Stepwise changes to an antibody Fv against a MafI family immunity protein

Target, a MafI family immunity protein from Bacillales: MNLNILLKEIVRNITNLPLKDEKDILEFIEHEEWGLALETICSVIEQEDITIDKDIFSKIEEAGIYMEMDKSLWEGISKQIR

Starting Fv, with heavy (HC) and light (LC) chains each numbered sequentially: VH: QITLKESGPTLVKPTQTLTLTCTVSGFSLTDGNVHWIRQPPGKALEWLGVILSNDTKYYNAAFMSRLTITKDNSKNQVVLTMNNMDPVDTATYYCARILPGKQSFAYWGQGTLVTVSS VL: DIQMTQSPSSLSASVGDRVTITCKASQDISRSLAWYQQKPGKAPKLLIYDASKLQTGVPDRFSGSGYGTDFTFTISSLQPEDIATYFCQQEFDLPPTFGQGTKLEIK

Backbone model:
Amino acid sequence: MNLNILLKEIVRNITNLPLKDEKDILEFIEHEEWGLALETICSVIEQEDITIDKDIFSKIEEAGIYMEMDKSLWEGISKQIR
Amino acid sequence: QITLKESGPTLVKPTQTLTLTCTVSGFSLTDGNVHWIRQPPGKALEWLGVILSNDTKYYNAAFMSRLTITKDNSKNQVVLTMNNMDPVDTATYYCARILPGKQSFAYWGQGTLVTVSS
Amino acid sequence: DIQMTQSPSSLSASVGDRVTITCKASQDISRSLAWYQQKPGKAPKLLIYDASKLQTGVPDRFSGSGYGTDFTFTISSLQPEDIATYFCQQEFDLPPTFGQGTKLEIK
Repeated sequence: MNLNILLKEIVRNITNLPLKDEKDILEFIEHEEWGLALETICSVIEQEDITIDKDIFSKIEEAGIYMEMDKSLWEGISKQIR
Repeated sequence: QITLKESGPTLVKPTQTLTLTCTVSGFSLTDGNVHWIRQPPGKALEWLGVILSNDTKYYNAAFMSRLTITKDNSKNQVVLTMNNMDPVDTATYYCARILPGKQSFAYWGQGTLVTVSS
Repeated sequence: DIQMTQSPSSLSASVGDRVTITCKASQDISRSLAWYQQKPGKAPKLLIYDASKLQTGVPDRFSGSGYGTDFTFTISSLQPEDIATYFCQQEFDLPPTFGQGTKLEIK
């Protein structure tokens, strides 16, 4: 597991991610702020009503579980899976 | 408080299978992960593997052919099984947990020394 | 796998001395480095993560710095209770890998 690779792959595959948010998330990943990166990914998906596919949600969940982050971070966006 | 404690045999003969149990408290195995790390006498720590809260497992490639990690959520136990033990596997075995959002180990069991000898 | 090399392997110092230990990674790991203290017969204790961030409850005489491949751990004024072996660990990629340790003794 390489969190830089996993998180960058998640970001690249989110359709309609605002450019400013993408830039901020990639900067977090570049500085190994992986927790902040994932928190921001989940927050933006929810706030912008972005639809994600099942594969992207599975990767978000994998990253969150692997880092032992609170499940509530990504459970709220499960409704936004196409 | 979060605690982890290793238990199992202290002496194993070559070719035998080692079984160690990590008993946890202060968190649920449905919400937290458990890593296994060993330390041969006088040598660096070696990461063996992890079992995630959702039963996903990652193993160090150097050990994966003879290593199995399982758990029982209701008993708060994580079990390490290592087949075909050899004297070079003599080490102190730890279970550990990461600092959330990082990959450094903030919580460690006290460790248990396993000696592999005839 | 990413190799972690520490230096020195052992050192002796007096109470009040400034102590410096280095760790070198075989590839760029950015700031993804942790430092541990391990006393004889005890489990490692996390002191520093992300190269320079102190874990909760760790005295501020302990510090870390570095980026990329070269990292430094410092004890600003050595105390008697600091007798231990100190390890670095890369947090960057699986498998996490550890330095061989630096044994610190008090004169």

All structures and outcomes here are predicted rather than measured, and real binding may differ.

1. HC L52W with LC D93S is disfavored by the calculation, so the starting Fv remains the parent sequence. In CDR-H2, tryptophan covers the same target residues as leucine, I65 and Y66, while the serine in CDR-L3 largely lets go of target N2. LC F92 gains contact with target E32, but HC Y58 loses its hydrogen bond to target E62, perhaps because the bulky indole disturbs its surroundings.

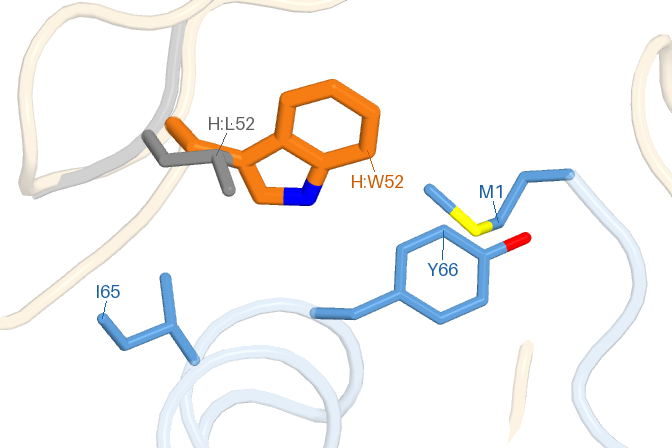
HC L52W beside target M1, I65 and Y66, with the old side chain gray, the new one orange and target residues blue. Each close-up shows one of several predicted models, with close polar atoms joined by dashes; the text follows the consensus of the predictions, so the two can differ.

2. LC F92L is expected to help and enters the parent sequence. The CDR-L3 phenylalanine only grazes target N2, N4 and E32, whereas leucine settles against N2 as LC D93 withdraws from it. The backbone of LC R31 also gains a hydrogen bond to target E32. A smaller hydrophobic side chain may let the light chain seat more closely.

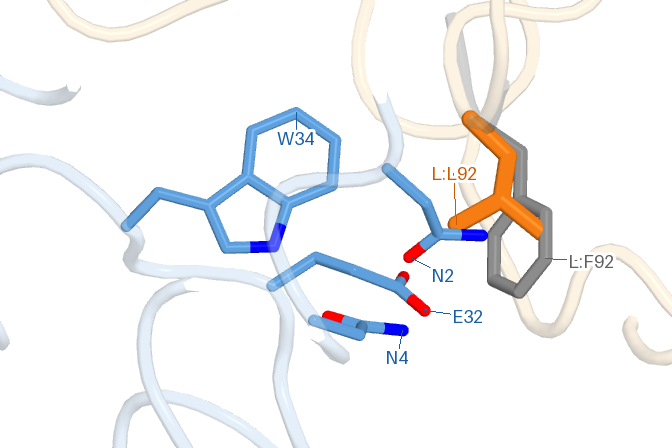
LC F92L with target N2, N4, E32 and W34.

3. Together, HC S53I, HC G101N, LC S32R and LC L94K are strongly disfavored. Isoleucine adds packing against target I65, arginine reaches target E32 and W34, and asparagine keeps the backbone hydrogen bond to target M67. However, lysine gives up the leucine's contact with target Y66, and target E33 trades its salt bridge with HC K102 for one with LC R31. No single change can be blamed.

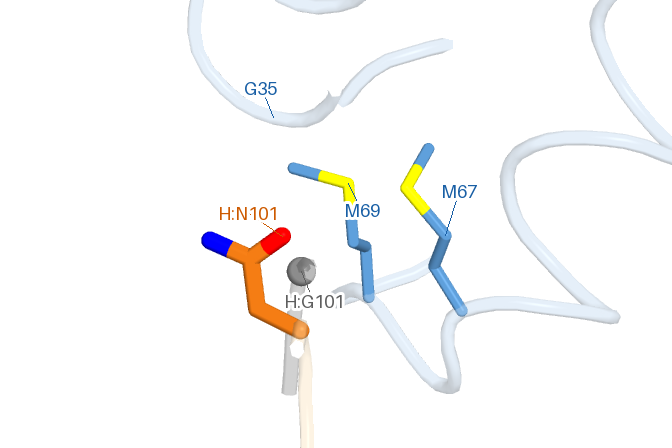
HC G101N with target G35, M67 and M69.

4. LC D50E makes little difference to the calculation and is not kept. Either acid at this CDR-L2 position places a negative charge near target E33, so the longer side chain presumably leaves the repulsion unresolved.

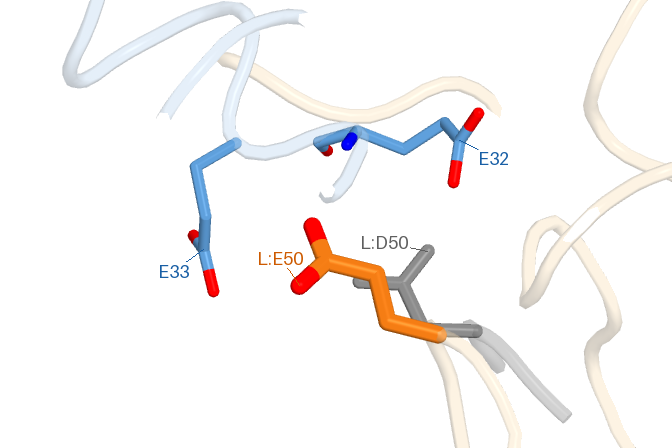
LC D50E near target E32 and E33.

5. The calculation strongly favors HC G101V with LC S30G, and both join the parent sequence. In CDR-H3, valine retains glycine's backbone hydrogen bond to target M67 and adds nonpolar contact with target G35 and M69. In CDR-L1, glycine gives up serine's hydrogen bond to target E32. HC N33 gains a bond to the backbone of target Y66 and LC L92 reaches target W34, although HC K102 loses its salt bridge. The added packing plausibly outweighs the lost polar contacts, but this step does not separate the changes.

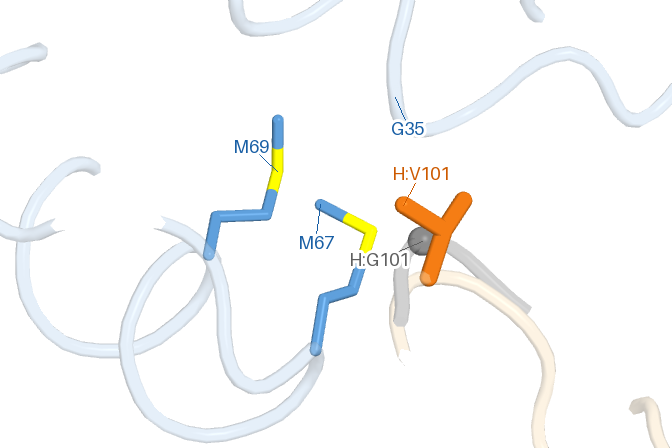
HC G101V with target G35, M67 and M69.

6. HC N33H, HC L52D, HC R97M and LC D93G are expected to hurt badly. The Fv adopts a different pose, with the histidine and aspartate near target L19. Methionine cannot replace the salt bridge from HC R97 to target E68, aspartate is a poor match for target I65 and Y66, and the HC N33 hydrogen bonds to that stretch disappear. Removing these anchors together probably explains the move.

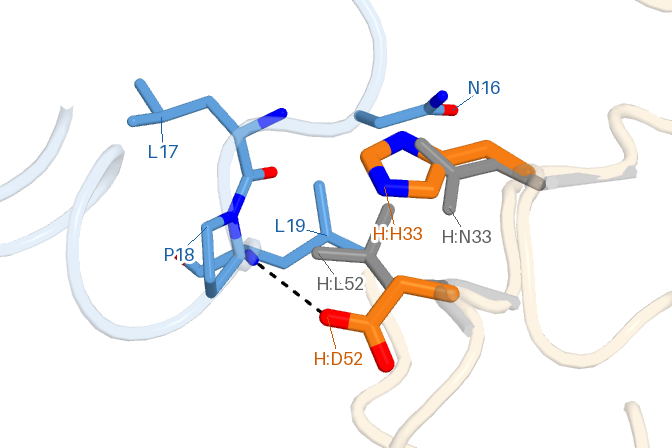
HC N33H and HC L52D with target N16, L17, P18 and L19, the old binder laid onto the new pose.

7. LC R31T with LC D93N is neither favored nor disfavored, and the parent sequence stands. Threonine exchanges arginine's contacts with target H31 for a side-chain hydrogen bond to target E32, and asparagine bonds to target N2. These gains may be offset by lost heavy-chain hydrogen bonds to the backbone of target Y66 and M67.

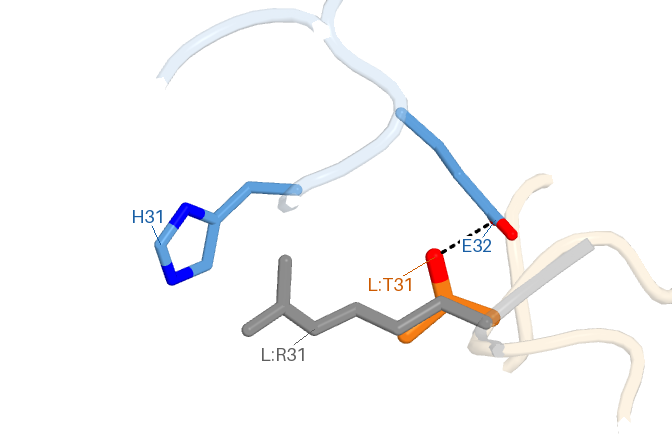
LC R31T beside target H31 and E32.

8. Essentially no effect is expected from HC Y58F, which is not carried forward. The CDR-H2 ring still rests on target M1, but without the hydroxyl it cannot bond to target E62. That hydrogen bond appears to contribute little.

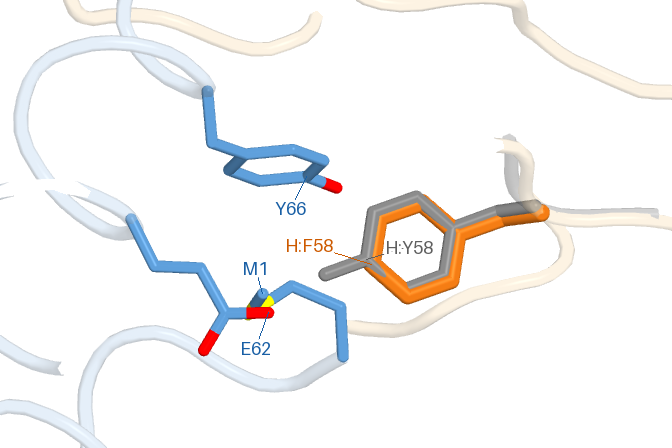
HC Y58F with target M1, E62 and Y66.

9. The combination of HC D31G, HC G32Q, HC V101L and LC S32D is heavily disfavored. The pose shifts and none of the new residues holds a stable contact, so valine's packing and its bond to target M67 are gone. Leucine may fit poorly, or the new aspartate may repel target E32; the step cannot distinguish these possibilities.

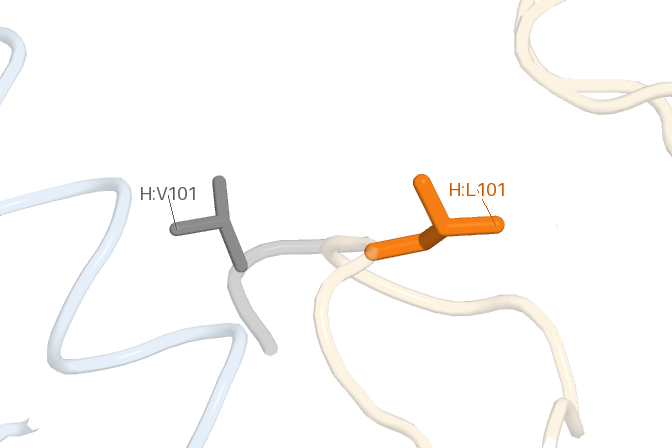
HC V101L, with the old binder laid onto the new pose and no target residue near enough to draw.

10. Pairing HC N33P with HC V101T is expected to hurt greatly. No reliable pose emerges, so contacts cannot explain the result. On chemical grounds, proline lacks both the backbone NH and the side-chain amide that make asparagine a good partner for target I65, Y66 and E68, while threonine puts a hydroxyl where valine offers a methyl.

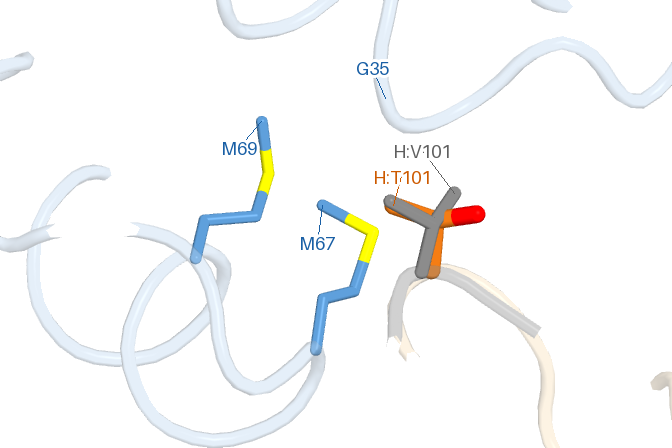
HC V101T with target G35, M67 and M69.

11. HC V101G with LC Q55H is strongly disfavored by the calculation. Glycine keeps the backbone bond to target M67 but loses the packing against target G35 and M69, and LC L92 leaves target W34. The return of the HC K102 salt bridge does not compensate. Since LC position 55 has no stable target contact in either form, the missing valine is the likely cause.

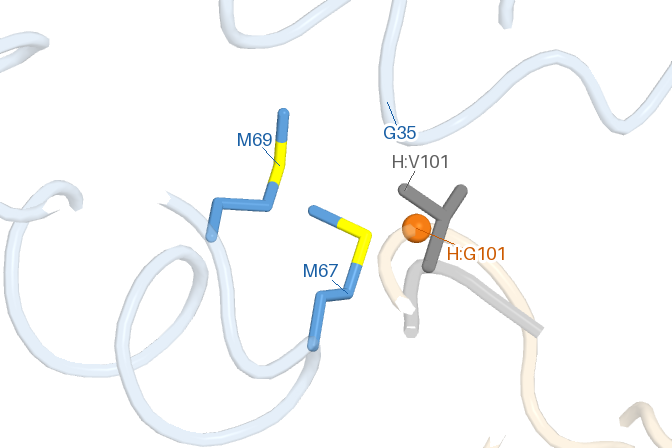
HC V101G with target G35, M67 and M69.

12. The calculation disfavors the set HC T56V, HC Q103N, LC G30S and LC S32A. Asparagine preserves glutamine's contacts with target Y66, and the restored serine bonds to target E32 again, while the valine and alanine make little or no contact. The cost may lie nearby, where LC R31 loses its backbone bond to target E32 and LC L92 comes off target N2.

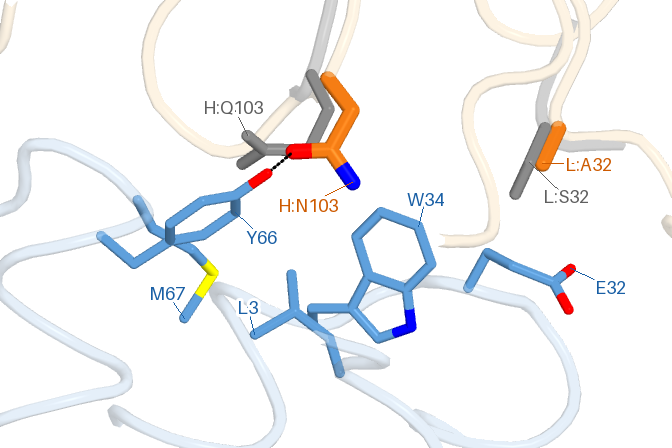
HC Q103N and LC S32A with target L3, E32, W34, Y66 and M67.

13. LC L94I comes out about even and is not adopted. Isoleucine maintains the backbone hydrogen bond and packing with target M1 but no longer reaches target Y66, which also loses its bond to HC Q103. The hold on M1 may be the more important job of this CDR-L3 position.

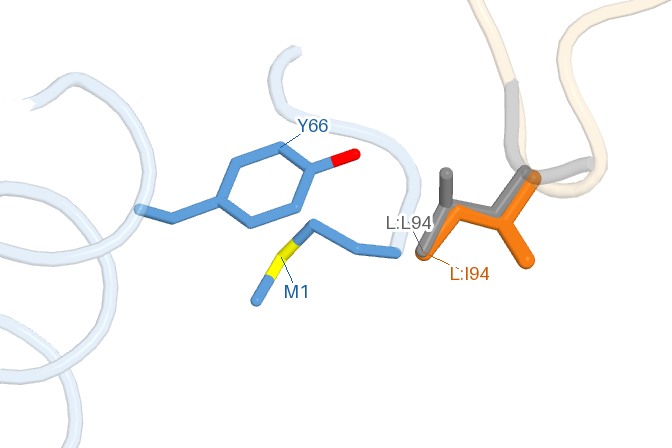
LC L94I beside target M1 and Y66.

14. HC V101N with LC S32G is expected to hurt substantially. Asparagine still bonds to the backbone of target M67 and touches target M69, but loses target G35. Glycine removes a faint contact with target W34, and LC L92 slips off target N2. A polar amide seems a poor substitute for valine, although the glycine may share responsibility.

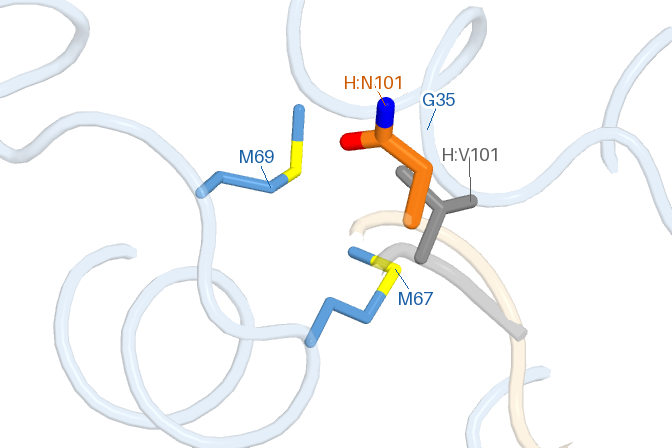
HC V101N with target G35, M67 and M69.

15. Made together, HC D31Q, HC V101I, LC S32Y and LC L94V are strongly disfavored. Tyrosine adds packing and hydrogen bonds with target E32 and W34, yet LC R31 loses its backbone bond to E32. Isoleucine loses target G35, the new valine loses target Y66, and glutamine drops a marginal contact with target K71. The larger residues may crowd the interface despite making new contacts.

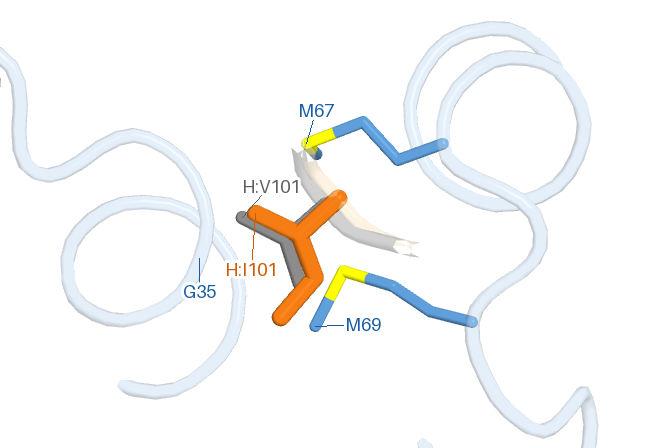
HC V101I with target G35, M67 and M69.

16. HC Q103V, LC R31K, LC Q55H and LC E91V are favored as a group, and all pass into the parent sequence. HC V103 gives up a hydrogen bond to target Y66 and lies against both Y66 and M67. LC K31 leaves target H31, keeps the backbone bond to target E32 and forms a salt bridge with target E33. LC H55 makes no lasting contact and LC V91 only brushes target W34. Better hydrophobic and charge matching could explain the gain, which comes even though HC V101 loses contact with target G35.

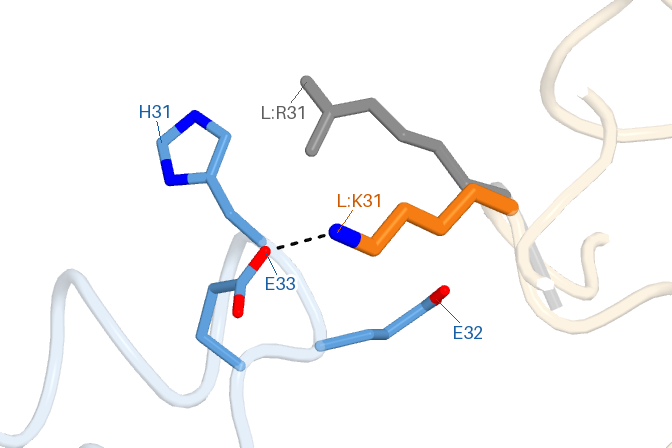
LC R31K with target H31, E32 and E33.

17. The calculation is indifferent to LC D93S, so aspartate stays. Serine sits against target N2, which aspartate only skims, but the closer contact brings no evident benefit.

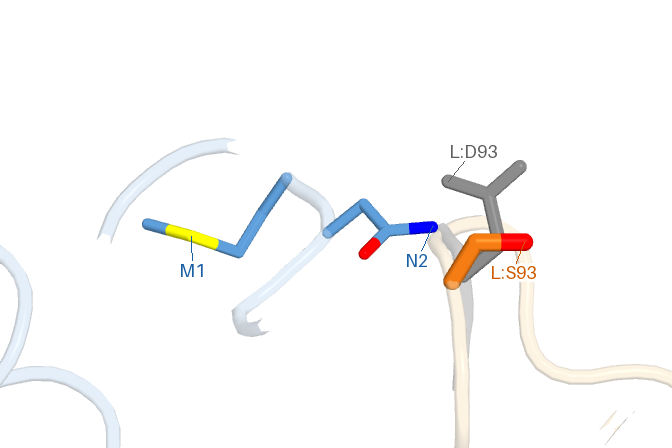
LC D93S near target M1 and N2.

18. HC D31L alone is expected to hurt severely, and no dependable pose is found. The CDR-H1 aspartate has only a glancing contact with target K71, too little to explain so large an effect. It forms a salt bridge with K71 in the starting model, so its charge may still matter, or it may support the loop's shape.

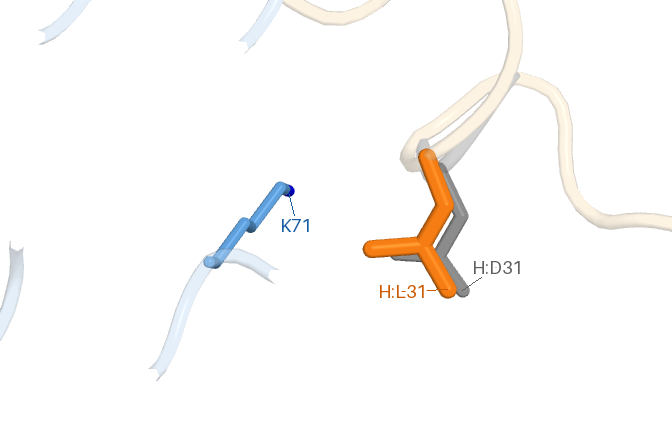
HC D31L near target K71, with the variant laid onto the earlier design's pose.

The best design is the parent sequence from step 16, which is strongly favored over the start and has a confidently predicted interface. It carries HC G101V and Q103V, together with LC S30G, R31K, Q55H, E91V and F92L.

Final sequence: VH: QITLKESGPTLVKPTQTLTLTCTVSGFSLTDGNVHWIRQPPGKALEWLGVILSNDTKYYNAAFMSRLTITKDNSKNQVVLTMNNMDPVDTATYYCARILPVKVSFAYWGQGTLVTVSS VL: DIQMTQSPSSLSASVGDRVTITCKASQDIGKSLAWYQQKPGKAPKLLIYDASKLHTGVPDRFSGSGYGTDFTFTISSLQPEDIATYFCQQVLDLPPTFGQGTKLEIK

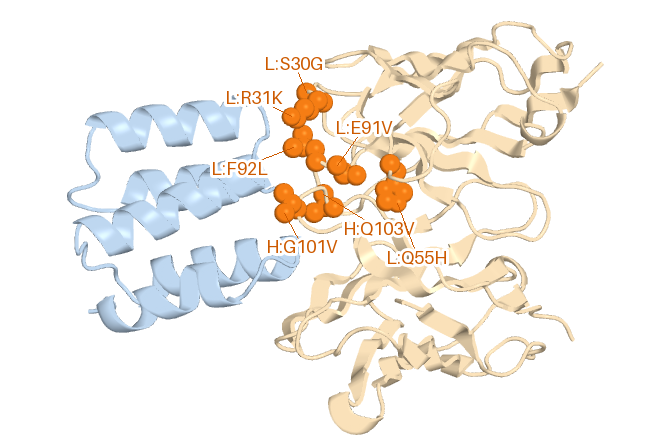
The whole final complex, with the target pale blue, the binder pale orange and side chains that differ from the start as orange spheres.

The predictions favor a heavy chain anchored on the target stretch from I65 to E68. HC N33 supplies hydrogen bonds to its backbone, HC R97 pairs with E68, and HC L52, I98 and V103 provide nonpolar packing. At HC position 101, a compact, hydrophobic valine is preferred. Every variant replacing it with glycine, threonine, asparagine, leucine or isoleucine fares far worse, though each also carries other changes.

On the light chain, the favored design has leucine at position 92 against target N2 and W34, and an aliphatic residue at 94 against target M1. LC K31 bonds through its backbone to target E32 and, with HC K102, offers positive charge to target E33. LC position 93 and the HC Y58 hydroxyl appear tolerant of change. The calculations argue against leucine at HC position 31 and, less directly, against replacing HC N33, L52, R97 or LC S32. Extra hydrogen bonds or bulk at the edge are not expected to help when existing anchors are lost.